# Mutations in an antibody Fv designed against a DUF2188 domain-containing protein

A lone cysteine, wedged between prolines near the C-terminus, was the most distinctive residue of the site studied on this DUF2188 domain-containing protein. The rest of the site mixed short strands with loops rich in polar and charged residues. All structures and effects described here came from computation, and none was measured in an experiment.

Target sequence: MSPRKTHHVAPDSQGGWNVKRGGAERVSKHFDTKKDAVDYGRQVSNNQNSELIIHGKDGRIQQSDSHGNDPCPPKDKNK

Starting Fv: VH: EVQLVESGGGLVQPGGSLRLSCAASGYTFSLYFIHWVRQAPGKGLEWIGGISLSSGSTIFSPKFKGRFTISADTSKNTAYLQMNSLRAEDTAVYYCARSFVTEPFKYWGQGTLVTVSS VL: DIQMTQSPSSLSASVGDRVTITCRASSSIYSHFLHWYQQKPGKAPKLLIYSASSLQSGVPSRFSGSRSGTDFTLTISSLQPEDFATYYCQQRSNDGTFGQGTKVEIK

Backbone model:
Amino acid sequence: MSPRKTHHVAPDSQGGWNVKRGGAERVSKHFDTKKDAVDYGRQVSNNQNSELIIHGKDGRIQQSDSHGNDPCPPKDKNK
Amino acid sequence: EVQLVESGGGLVQPGGSLRLSCAASGYTFSLYFIHWVRQAPGKGLEWIGGISLSSGSTIFSPKFKGRFTISADTSKNTAYLQMNSLRAEDTAVYYCARSFVTEPFKYWGQGTLVTVSS
Amino acid sequence: DIQMTQSPSSLSASVGDRVTITCRASSSIYSHFLHWYQQKPGKAPKLLIYSASSLQSGVPSRFSGSRSGTDFTLTISSLQPEDFATYYCQQRSNDGTFGQGTKVEIK
């Protein structure tokens, strides 16, 4: 059974926001705004049936969107 | 290549203070935390807390908040653990470790021994 | 706070044995926040399994992880001499809490 994959939306130390696949050494893509990073993160996590974890500036989890391998995954919360 | 090096351990009397350093090297373009983990002789791992090198934000185990503080110098890519009012039970090897936000601790230092004894 | 309880605290086993170590979370956590580490005497811990079941690079396939409810399991399918060590689980859901450890000793 393959482990469930994750993606992270996290702040960059030099400004902006990064999307990174869980376990990867390198950032997948960098964005100037959190909104754009989250939009991209939702797209890739949905396409890959992975979980999306959205972090605040302090690195703490603010939101976890479920896009798992369930044929009918739960909808994201608005917040 | 990511490397972490702890320093500043040694012998200190009860009630004393000590500051540990964790120098990180490798690359700096991603957000990450430096964490402090201690291990008393013959005991398990105990997470103390961590700090974001980019924002200075800290997270702490409630057990250590107050007597221990964590700080960072981003220009030196170094985190610090300031320990005050030390007690015999604080005797341990102190490790630093690095994580990307909430991911596991992939990179660890070798540890530095702190001995609190009369 | 989320507490991680490991069992057993220690075990004795022979080379070739199947070894199972359990870590129970005090409340439900997502698998991607549960990690396993191996530590040998005098050395720093080494990441073994991340996200409950994903093998870290360079870790032999005899190691595996799984989940049932709040119970997370580390299995060594055929114990080797280099596997005698202490194993820790860790949750990263809200902090970095470790389980108390399980020492695997030679019989």
């Amino acid at each position: 059974m393959s482990p469930r994959k994750t993606h992270h939306v996290a702040p960059d130390s030099q400004g902006g926001w990064n999307v990174k696949r869980g376990g990867a050494e390198r950032v997948s893509k960098h964005f100037d705004t959190k909104k754009d990073a989250v939009d991209y993160g939702r797209q890739v996590s949905n396409n890959q049936n992975s979980e999306l974890i959205i972090h605040g500036k302090d690195g703490r989890i603010q939101q976890s969107d479920s896009h798992g391998n369930d044929p009918c995954p739960p909808k994201d919360k608005n917040k | 290549e990511v490397q972490l090096v702890e320093s500043g351990g040694g012998l200190v009397q009860p009630g004393g203070s000590l500051r540990l350093s964790c120098a990180a090297s490798g690359y700096t373009f991603s957000l990450y935390f430096i964490h402090w983990v201690r291990q008393a002789p013959g005991k398990g791992l105990e997470w103390i807390g961590g700090i974001s090198l980019s924002s200075g934000s800290t997270i702490f185990s409630p057990k250590f908040k107050g007597r221990f503080t964590i700080s960072a110098d981003t220009s030196k890519n170094t985190a610090y653990l300031q320990m005050n009012s030390l007690r015999a039970e604080d005797t341990a090897v102190y490790y630093c470790a690095r994580s990307f936000v909430t991911e596991p601790f992939k990179y660890w230092g070798q540890g530095t021994l702190v001995t609190v004894s009369s | 706070d989320i507490q991680m309880t490991q069992s057993p605290s220690s075990l004795s086993a022979s080379v070739g044995d199947r070894v199972t170590i359990t870590c129970r979370a005090s409340s439900s956590i997502y698998s991607h926040f549960l990690h396993w580490y191996q530590q040998k005497p005098g050395k720093a811990p080494k990441l073994l399994i991340y996200s409950a079941s994903s093998l870290q690079s360079g870790v032999p396939s005899r190691f595996s992880g799984s989940r049932s409810g709040t119970d997370f399991t580390l299995t060594i399918s055929s114990l080797q001499p280099e596997d005698f060590a202490t194993y820790y689980c860790q949750q990263r859901s809200n902090d970095g809490t470790f389980g108390q450890g399980t020492k695997v000793e030679i019989k």

Residues were numbered sequentially along each chain, without an antibody numbering scheme. Each variant was made from, and compared with, the best design so far, called the parent. The starting Fv could not be placed reliably on the target, so its contacts were unknown.

## 1. Heavy F100 and light F33

All told, the variant with F to I at heavy position 100 and F to H at light position 33 was predicted to bind the target more weakly, and it was dropped. CDR-H3 traded a flat aromatic ring for a branched aliphatic group, while CDR-L1 received a smaller, more polar ring. Both mutations reduced hydrophobic surface, but without a dependable pose the loss could not be traced to either.

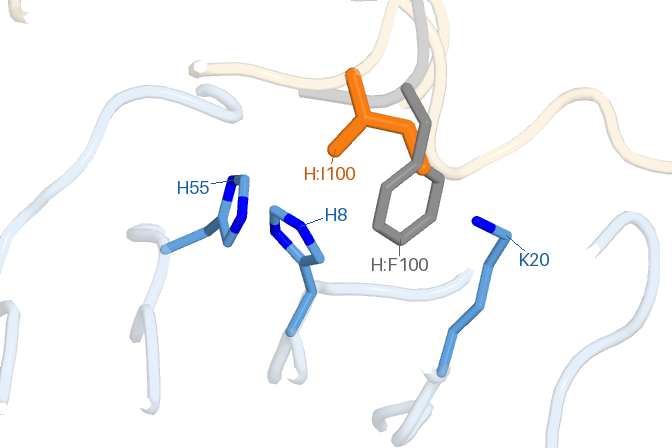
F to I at heavy position 100 near target H8, K20 and H55, with the old binder laid onto the new pose, the old side chain gray, the new one orange and target residues blue. Only one of the repeated predictions is pictured each time, with dashes for its possible hydrogen bonds; the text follows the consensus of the predictions, so the two can differ.

## 2. Heavy F100

The predicted interaction suffered with F to L at heavy position 100, so the parent stayed. The pose remained uncertain, but this time the CDR-H3 mutation stood alone. Leucine is also hydrophobic, which suggested that the size or flatness of the phenyl ring mattered.

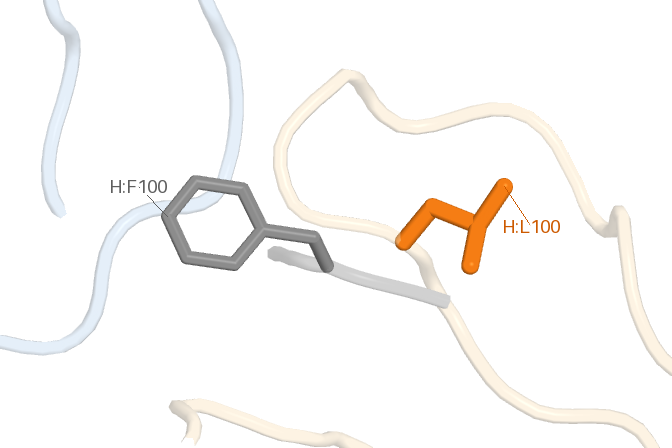
F to L at heavy position 100, with the old binder laid onto the new pose and no target residue near enough to draw.

## 3. Heavy S57

In comparison to the parent, the Fv carrying S to H at heavy position 57 showed essentially no change in predicted affinity. The new CDR-H2 histidine rested against target D58, a loop residue. Histidine can pair with a carboxylate, but only packing appeared here, and the mutation was not kept.

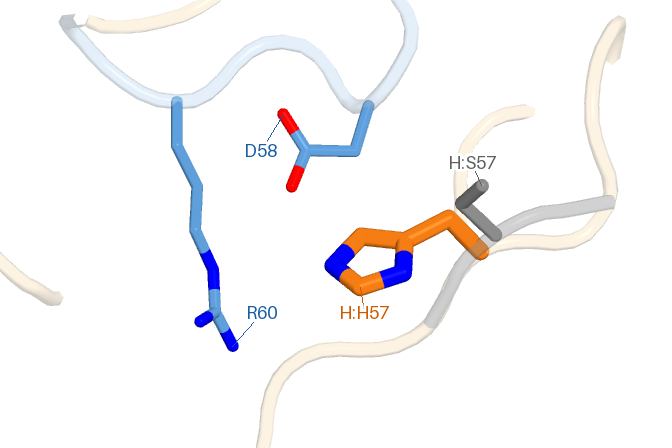
S to H at heavy position 57, with target D58 and R60.

## 4. Heavy V101 and light S54

Overall, the variant with V to L at heavy position 101 and S to F at light position 54 was expected to bind more weakly, and it was discarded. The mutations lengthened a hydrophobic side chain in CDR-H3 and put an aromatic ring in CDR-L2. Neither variant nor parent had a trustworthy pose, so contacts could not explain the result or divide it between the mutations.

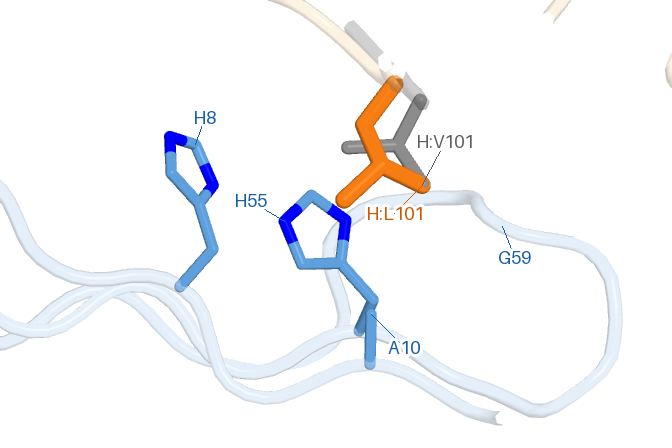
V to L at heavy position 101, with target H8, A10, H55 and G59.

## 5. Light S54

The modelled interaction was largely unaffected by S to P at light position 54, and the serine stayed. Proline removes a hydroxyl and restricts the backbone, but in CDR-L2 it made no consistent contact with the target. The loop apparently tolerated it without gaining anything.

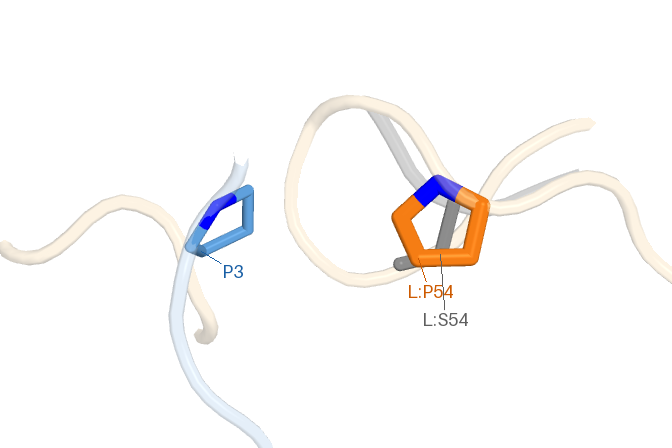
S to P at light position 54, with target P3.

## 6. Heavy F33, V101 and K106

Relative to the parent, the Fv with F to H at heavy position 33, V to G at heavy position 101 and K to R at heavy position 106 lost predicted affinity and was set aside. CDR-H1 became more polar, while CDR-H3 lost a side chain and kept its positive charge in a bulkier form. Glycine may have loosened the loop, but no reliable pose supported that idea and the mutations were not separated.

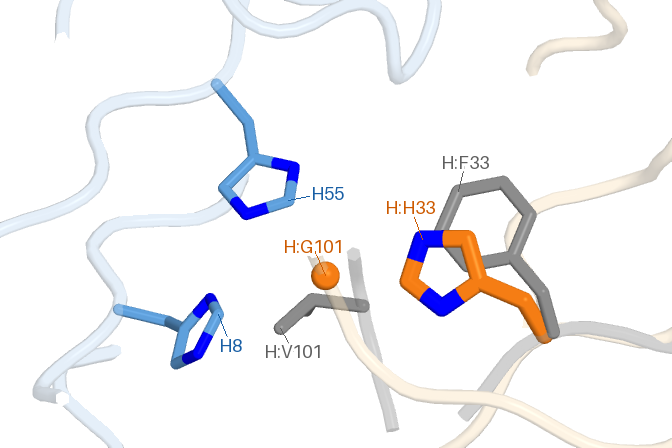
V to G at heavy position 101 and F to H at heavy position 33 near target H8 and H55, with the old binder laid onto the new pose.

## 7. Heavy Y107

On balance, the variant with Y to H at heavy position 107 was predicted to bind no differently, and it was not adopted. Both residues offer a ring that can hydrogen bond, which might have made them interchangeable at this end of CDR-H3. The placement on the target was too uncertain to tell.

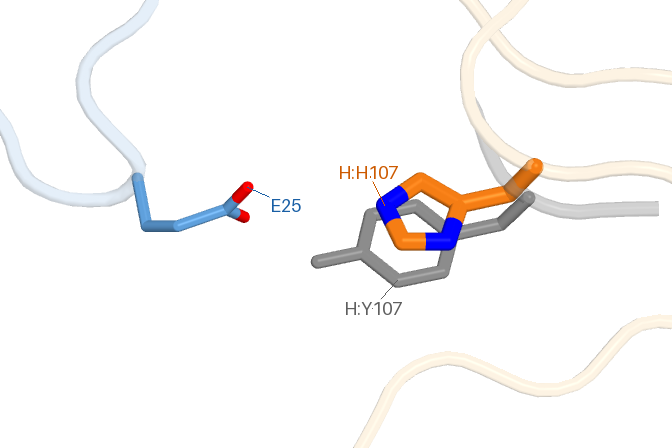
Y to H at heavy position 107, with target E25.

## 8. Heavy T28

The computed interaction was about the same with T to I at heavy position 28, leaving the parent in place. This CDR-H1 mutation preserved the branching next to the backbone and replaced a hydroxyl with hydrocarbon. The pose stayed unresolved, and nothing indicated a preference for either chemistry.

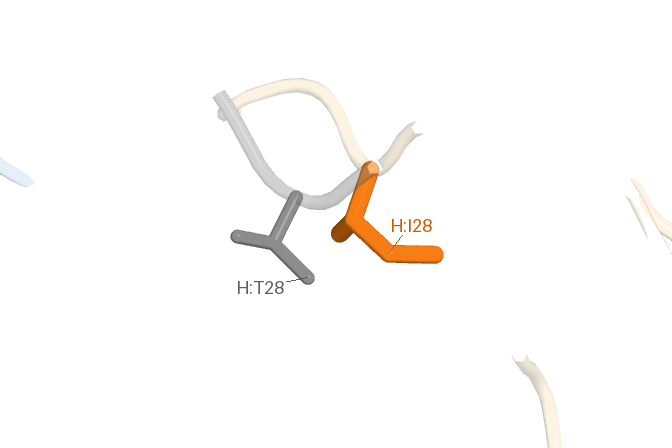
T to I at heavy position 28, with the old binder laid onto the new pose and no target residue within drawing range.

## 9. Heavy F29

Compared with the parent, the Fv carrying F to Y at heavy position 29 showed no appreciable change in predicted affinity and was not kept. The CDR-H1 tyrosine formed a hydrogen bond to target N18, on a strand. It did so through its backbone, which phenylalanine shares, so the added hydroxyl may have contributed little.

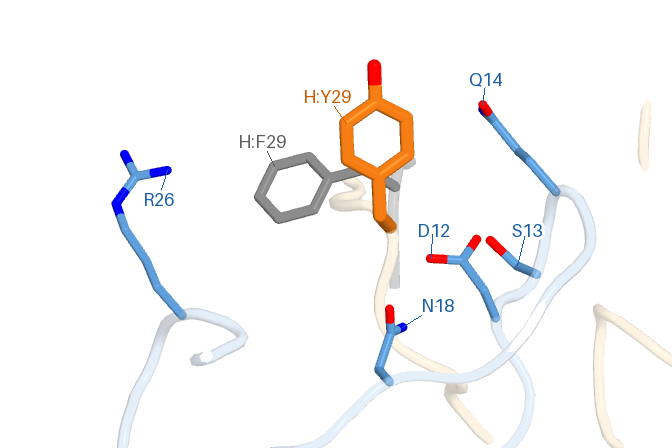
F to Y at heavy position 29, with target D12, S13, Q14, N18 and R26.

## 10. Heavy F100, heavy V101 and light H32

All told, the variant with F to W at heavy position 100, V to G at heavy position 101 and H to F at light position 32 was modelled as a weaker binder, and it was dropped. CDR-H3 gained a larger ring beside a flexible glycine, and CDR-L1 lost a side chain able to hydrogen bond. No dependable contacts emerged to explain the decline. It was consistent with a preference for phenylalanine at heavy position 100, but did not isolate that effect.

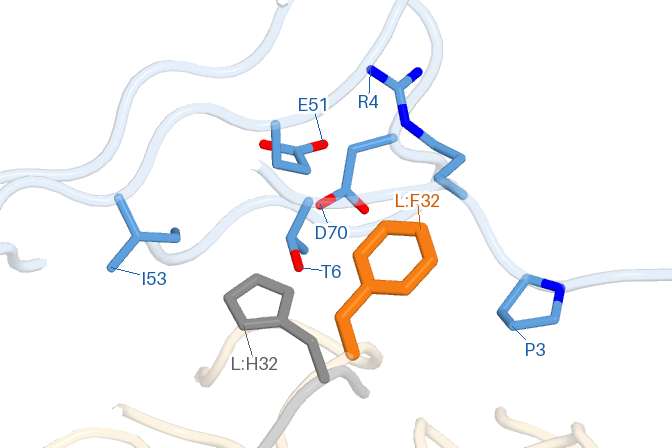
H to F at light position 32, with target P3, R4, T6, E51, I53 and D70.

## 11. Heavy L31 and V101

The predicted interaction suffered with L to M at heavy position 31 and V to W at heavy position 101, so neither was retained. Methionine made the CDR-H1 side chain more flexible, and tryptophan added considerable bulk to CDR-H3. The pose was again unreliable. Leucine, glycine and tryptophan at heavy position 101 had all appeared in poorer variants, hinting that valine's compact shape suited it, although other mutations always accompanied them.

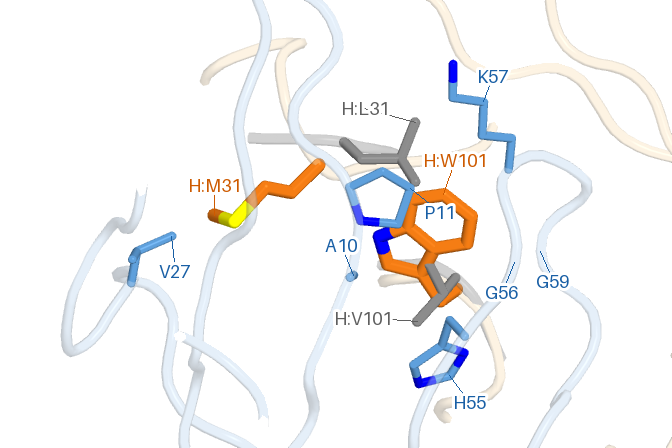
V to W at heavy position 101 and L to M at heavy position 31, with target A10, P11, V27, H55 and K57 among the residues drawn.

## 12. Light Y30 and S54

In comparison to the parent, the Fv carrying Y to Q at light position 30 and S to F at light position 54 showed a gain in predicted affinity and became the new parent. Contacts could now be assigned where the old pose had been uncertain. Light Q30 in CDR-L1 lay against target C72, while light F54 in CDR-L2 met target P3 and K5 near the N-terminus.

A phenyl ring can pack well against proline and the hydrocarbon stem of lysine, and a slender glutamine may have fitted the proline-flanked cysteine better than tyrosine. Neither mutation was tested alone. Light F54 had also been present in the poorer variant 4, so its effect evidently depended on, or was outweighed by, the accompanying mutation.

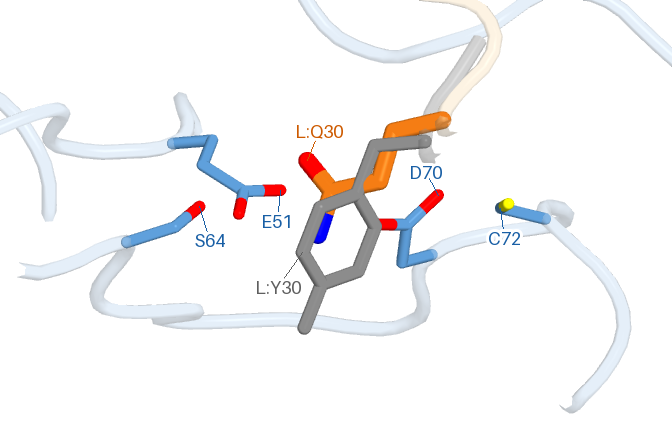
Y to Q at light position 30, with target E51, S64, D70 and C72.

## 13. Heavy S52

Overall, the variant with S to T at heavy position 52 was predicted to bind more strongly, and it replaced the parent. Neither the serine nor the threonine in CDR-H2 touched the target consistently, so direct contacts did not explain the gain. The new contact was in CDR-H1, where heavy S30 settled against target Q14. The added methyl group may have steadied the neighboring loops.

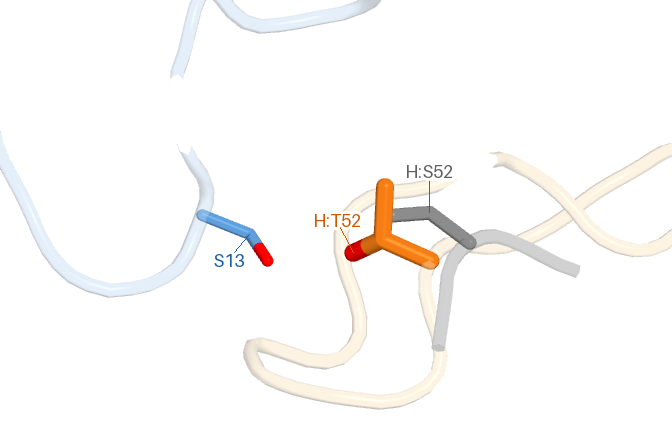
S to T at heavy position 52, with target S13.

## 14. Heavy L31, heavy T58 and light S31

The modelled interaction benefited from L to T at heavy position 31, T to R at heavy position 58 and S to W at light position 31, and all were carried forward. In CDR-L1, serine had reached only target P3, whereas tryptophan spread across target M1, S2, P3 and P71. Its broad ring thus spanned both terminal regions, where prolines offered nonpolar surface.

In CDR-H1, leucine had packed against target V27, while threonine merely grazed target P11, D12, N18 and V27. Heavy position 58 in CDR-H2 had no lasting contact before or after. Elsewhere, heavy Y32 gained a hydrogen bond to the backbone of target E25, heavy Y107 came against that same glutamate, and heavy V101 met target A10. The tryptophan offered the most direct explanation, but its contribution was not isolated.

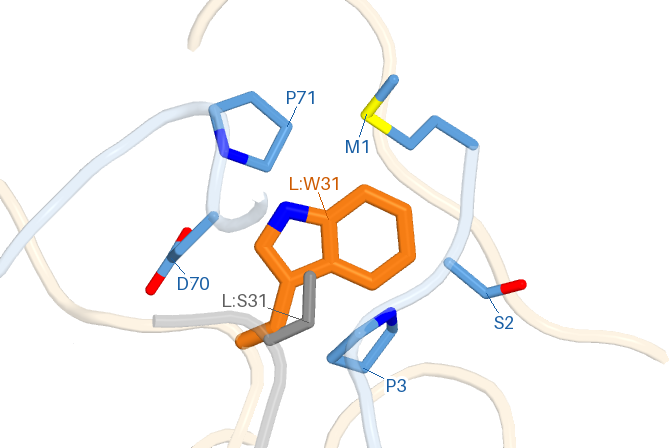
S to W at light position 31, with target M1, S2, P3, D70 and P71.

## 15. Heavy L53, light Q30 and light Y50

Relative to the parent, the Fv with L to I at heavy position 53, Q to R at light position 30 and Y to L at light position 50 showed a large loss of predicted affinity and was discarded. Light R30 kept the glutamine's hydrogen bond to target S64 and added packing and a salt bridge with target E51, but gave up packing against target D70, P73 and P74. In the light framework, Y50 had hydrogen bonded to target K5 and lain against target G23. Leucine, with no hydroxyl, only brushed that glycine.

In CDR-H2, heavy I53 lost the leucine's faint contact with target S13. Heavy S30 gained a different hydrogen bond to target S13, but lost its backbone-to-backbone bond there, its bond to target D12 and its packing against target Q14. The new salt bridge apparently could not offset these scattered losses, and no single mutation could be blamed.

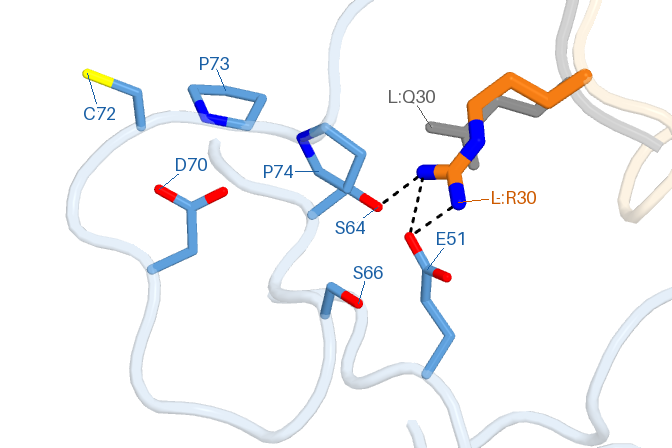
Q to R at light position 30, with target E51, S64, S66, D70, C72, P73 and P74.

## 16. Heavy T31 and light W31

All told, the variant with T to L at heavy position 31 and W to F at light position 31 was expected to bind more weakly, so the parent stood. The restored heavy leucine packed against target D12, N18 and V27, which threonine had only grazed. Light F31 retained target P3 but no longer reached target M1, S2 or P71. Light H32 also lost its packing with target P3, as did heavy Y107 with target E25. The smaller ring seemed the likelier cause, although leucine beside polar target residues may also have carried a cost.

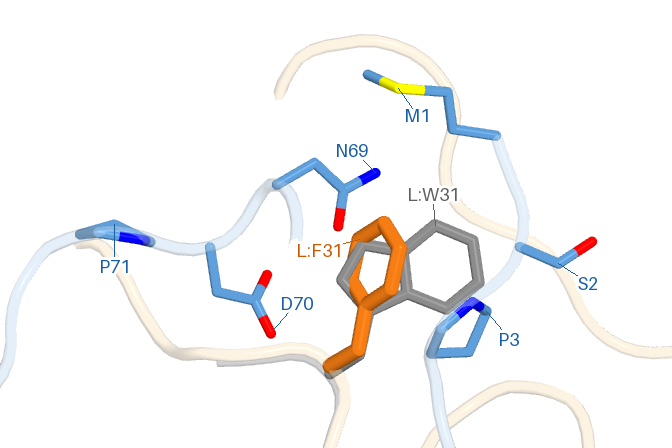
W to F at light position 31, with target M1, S2, P3, N69, D70 and P71.

## The best design and what the target wanted

Variant 14 was the best overall. Its heavy chain carried L to T at position 31, S to T at position 52 and T to R at position 58. Its light chain carried Y to Q at position 30, S to W at position 31 and S to F at position 54. It was predicted to bind far better than the starting Fv, with moderate confidence in the modelled interface.

Final Fv: VH: EVQLVESGGGLVQPGGSLRLSCAASGYTFSTYFIHWVRQAPGKGLEWIGGITLSSGSRIFSPKFKGRFTISADTSKNTAYLQMNSLRAEDTAVYYCARSFVTEPFKYWGQGTLVTVSS VL: DIQMTQSPSSLSASVGDRVTITCRASSSIQWHFLHWYQQKPGKAPKLLIYSASFLQSGVPSRFSGSRSGTDFTLTISSLQPEDFATYYCQQRSNDGTFGQGTKVEIK

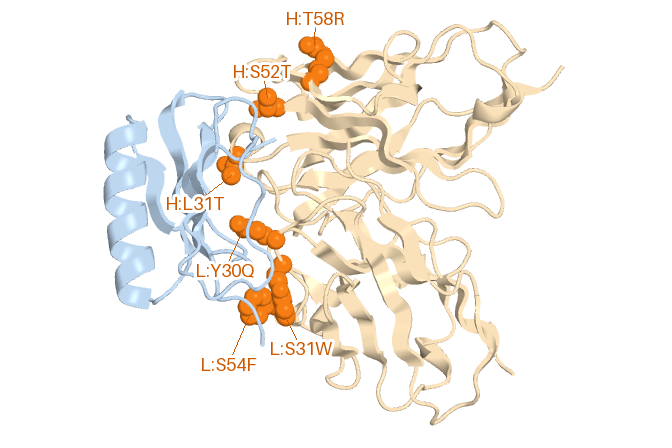
The whole final complex, with the target pale blue, the binder pale orange and the side chains that differ from the start as orange spheres.

At the target's strands, the predictions favored the original hydrophobic residues of CDR-H3. Heavy F100 lay against target H8, A10 and K20, and heavy V101 against target H8, A10 and H55. Charged partners flanked them, with salt bridges from heavy E103 to target K20 and from heavy K106 to target E25. Small heavy S30 hydrogen bonded to target D12 and S13, while heavy F33, T52 and S57 gathered around target D58.

Around the target's termini, the predictions favored broad aromatic rings at light positions 31 and 54, with hydrogen-bonding side chains nearby: light Q30 for target S64, light H32 for target E51 and light Y50 for target K5. Light F33 covered target I53 and I61. Much of this support came from combined mutations and modelled contacts.

The clearest change to avoid was leucine in place of heavy F100. More tentatively, the predictions argued against resizing heavy V101, shrinking light W31, or accepting a new salt bridge at the expense of existing packing and hydrogen bonds.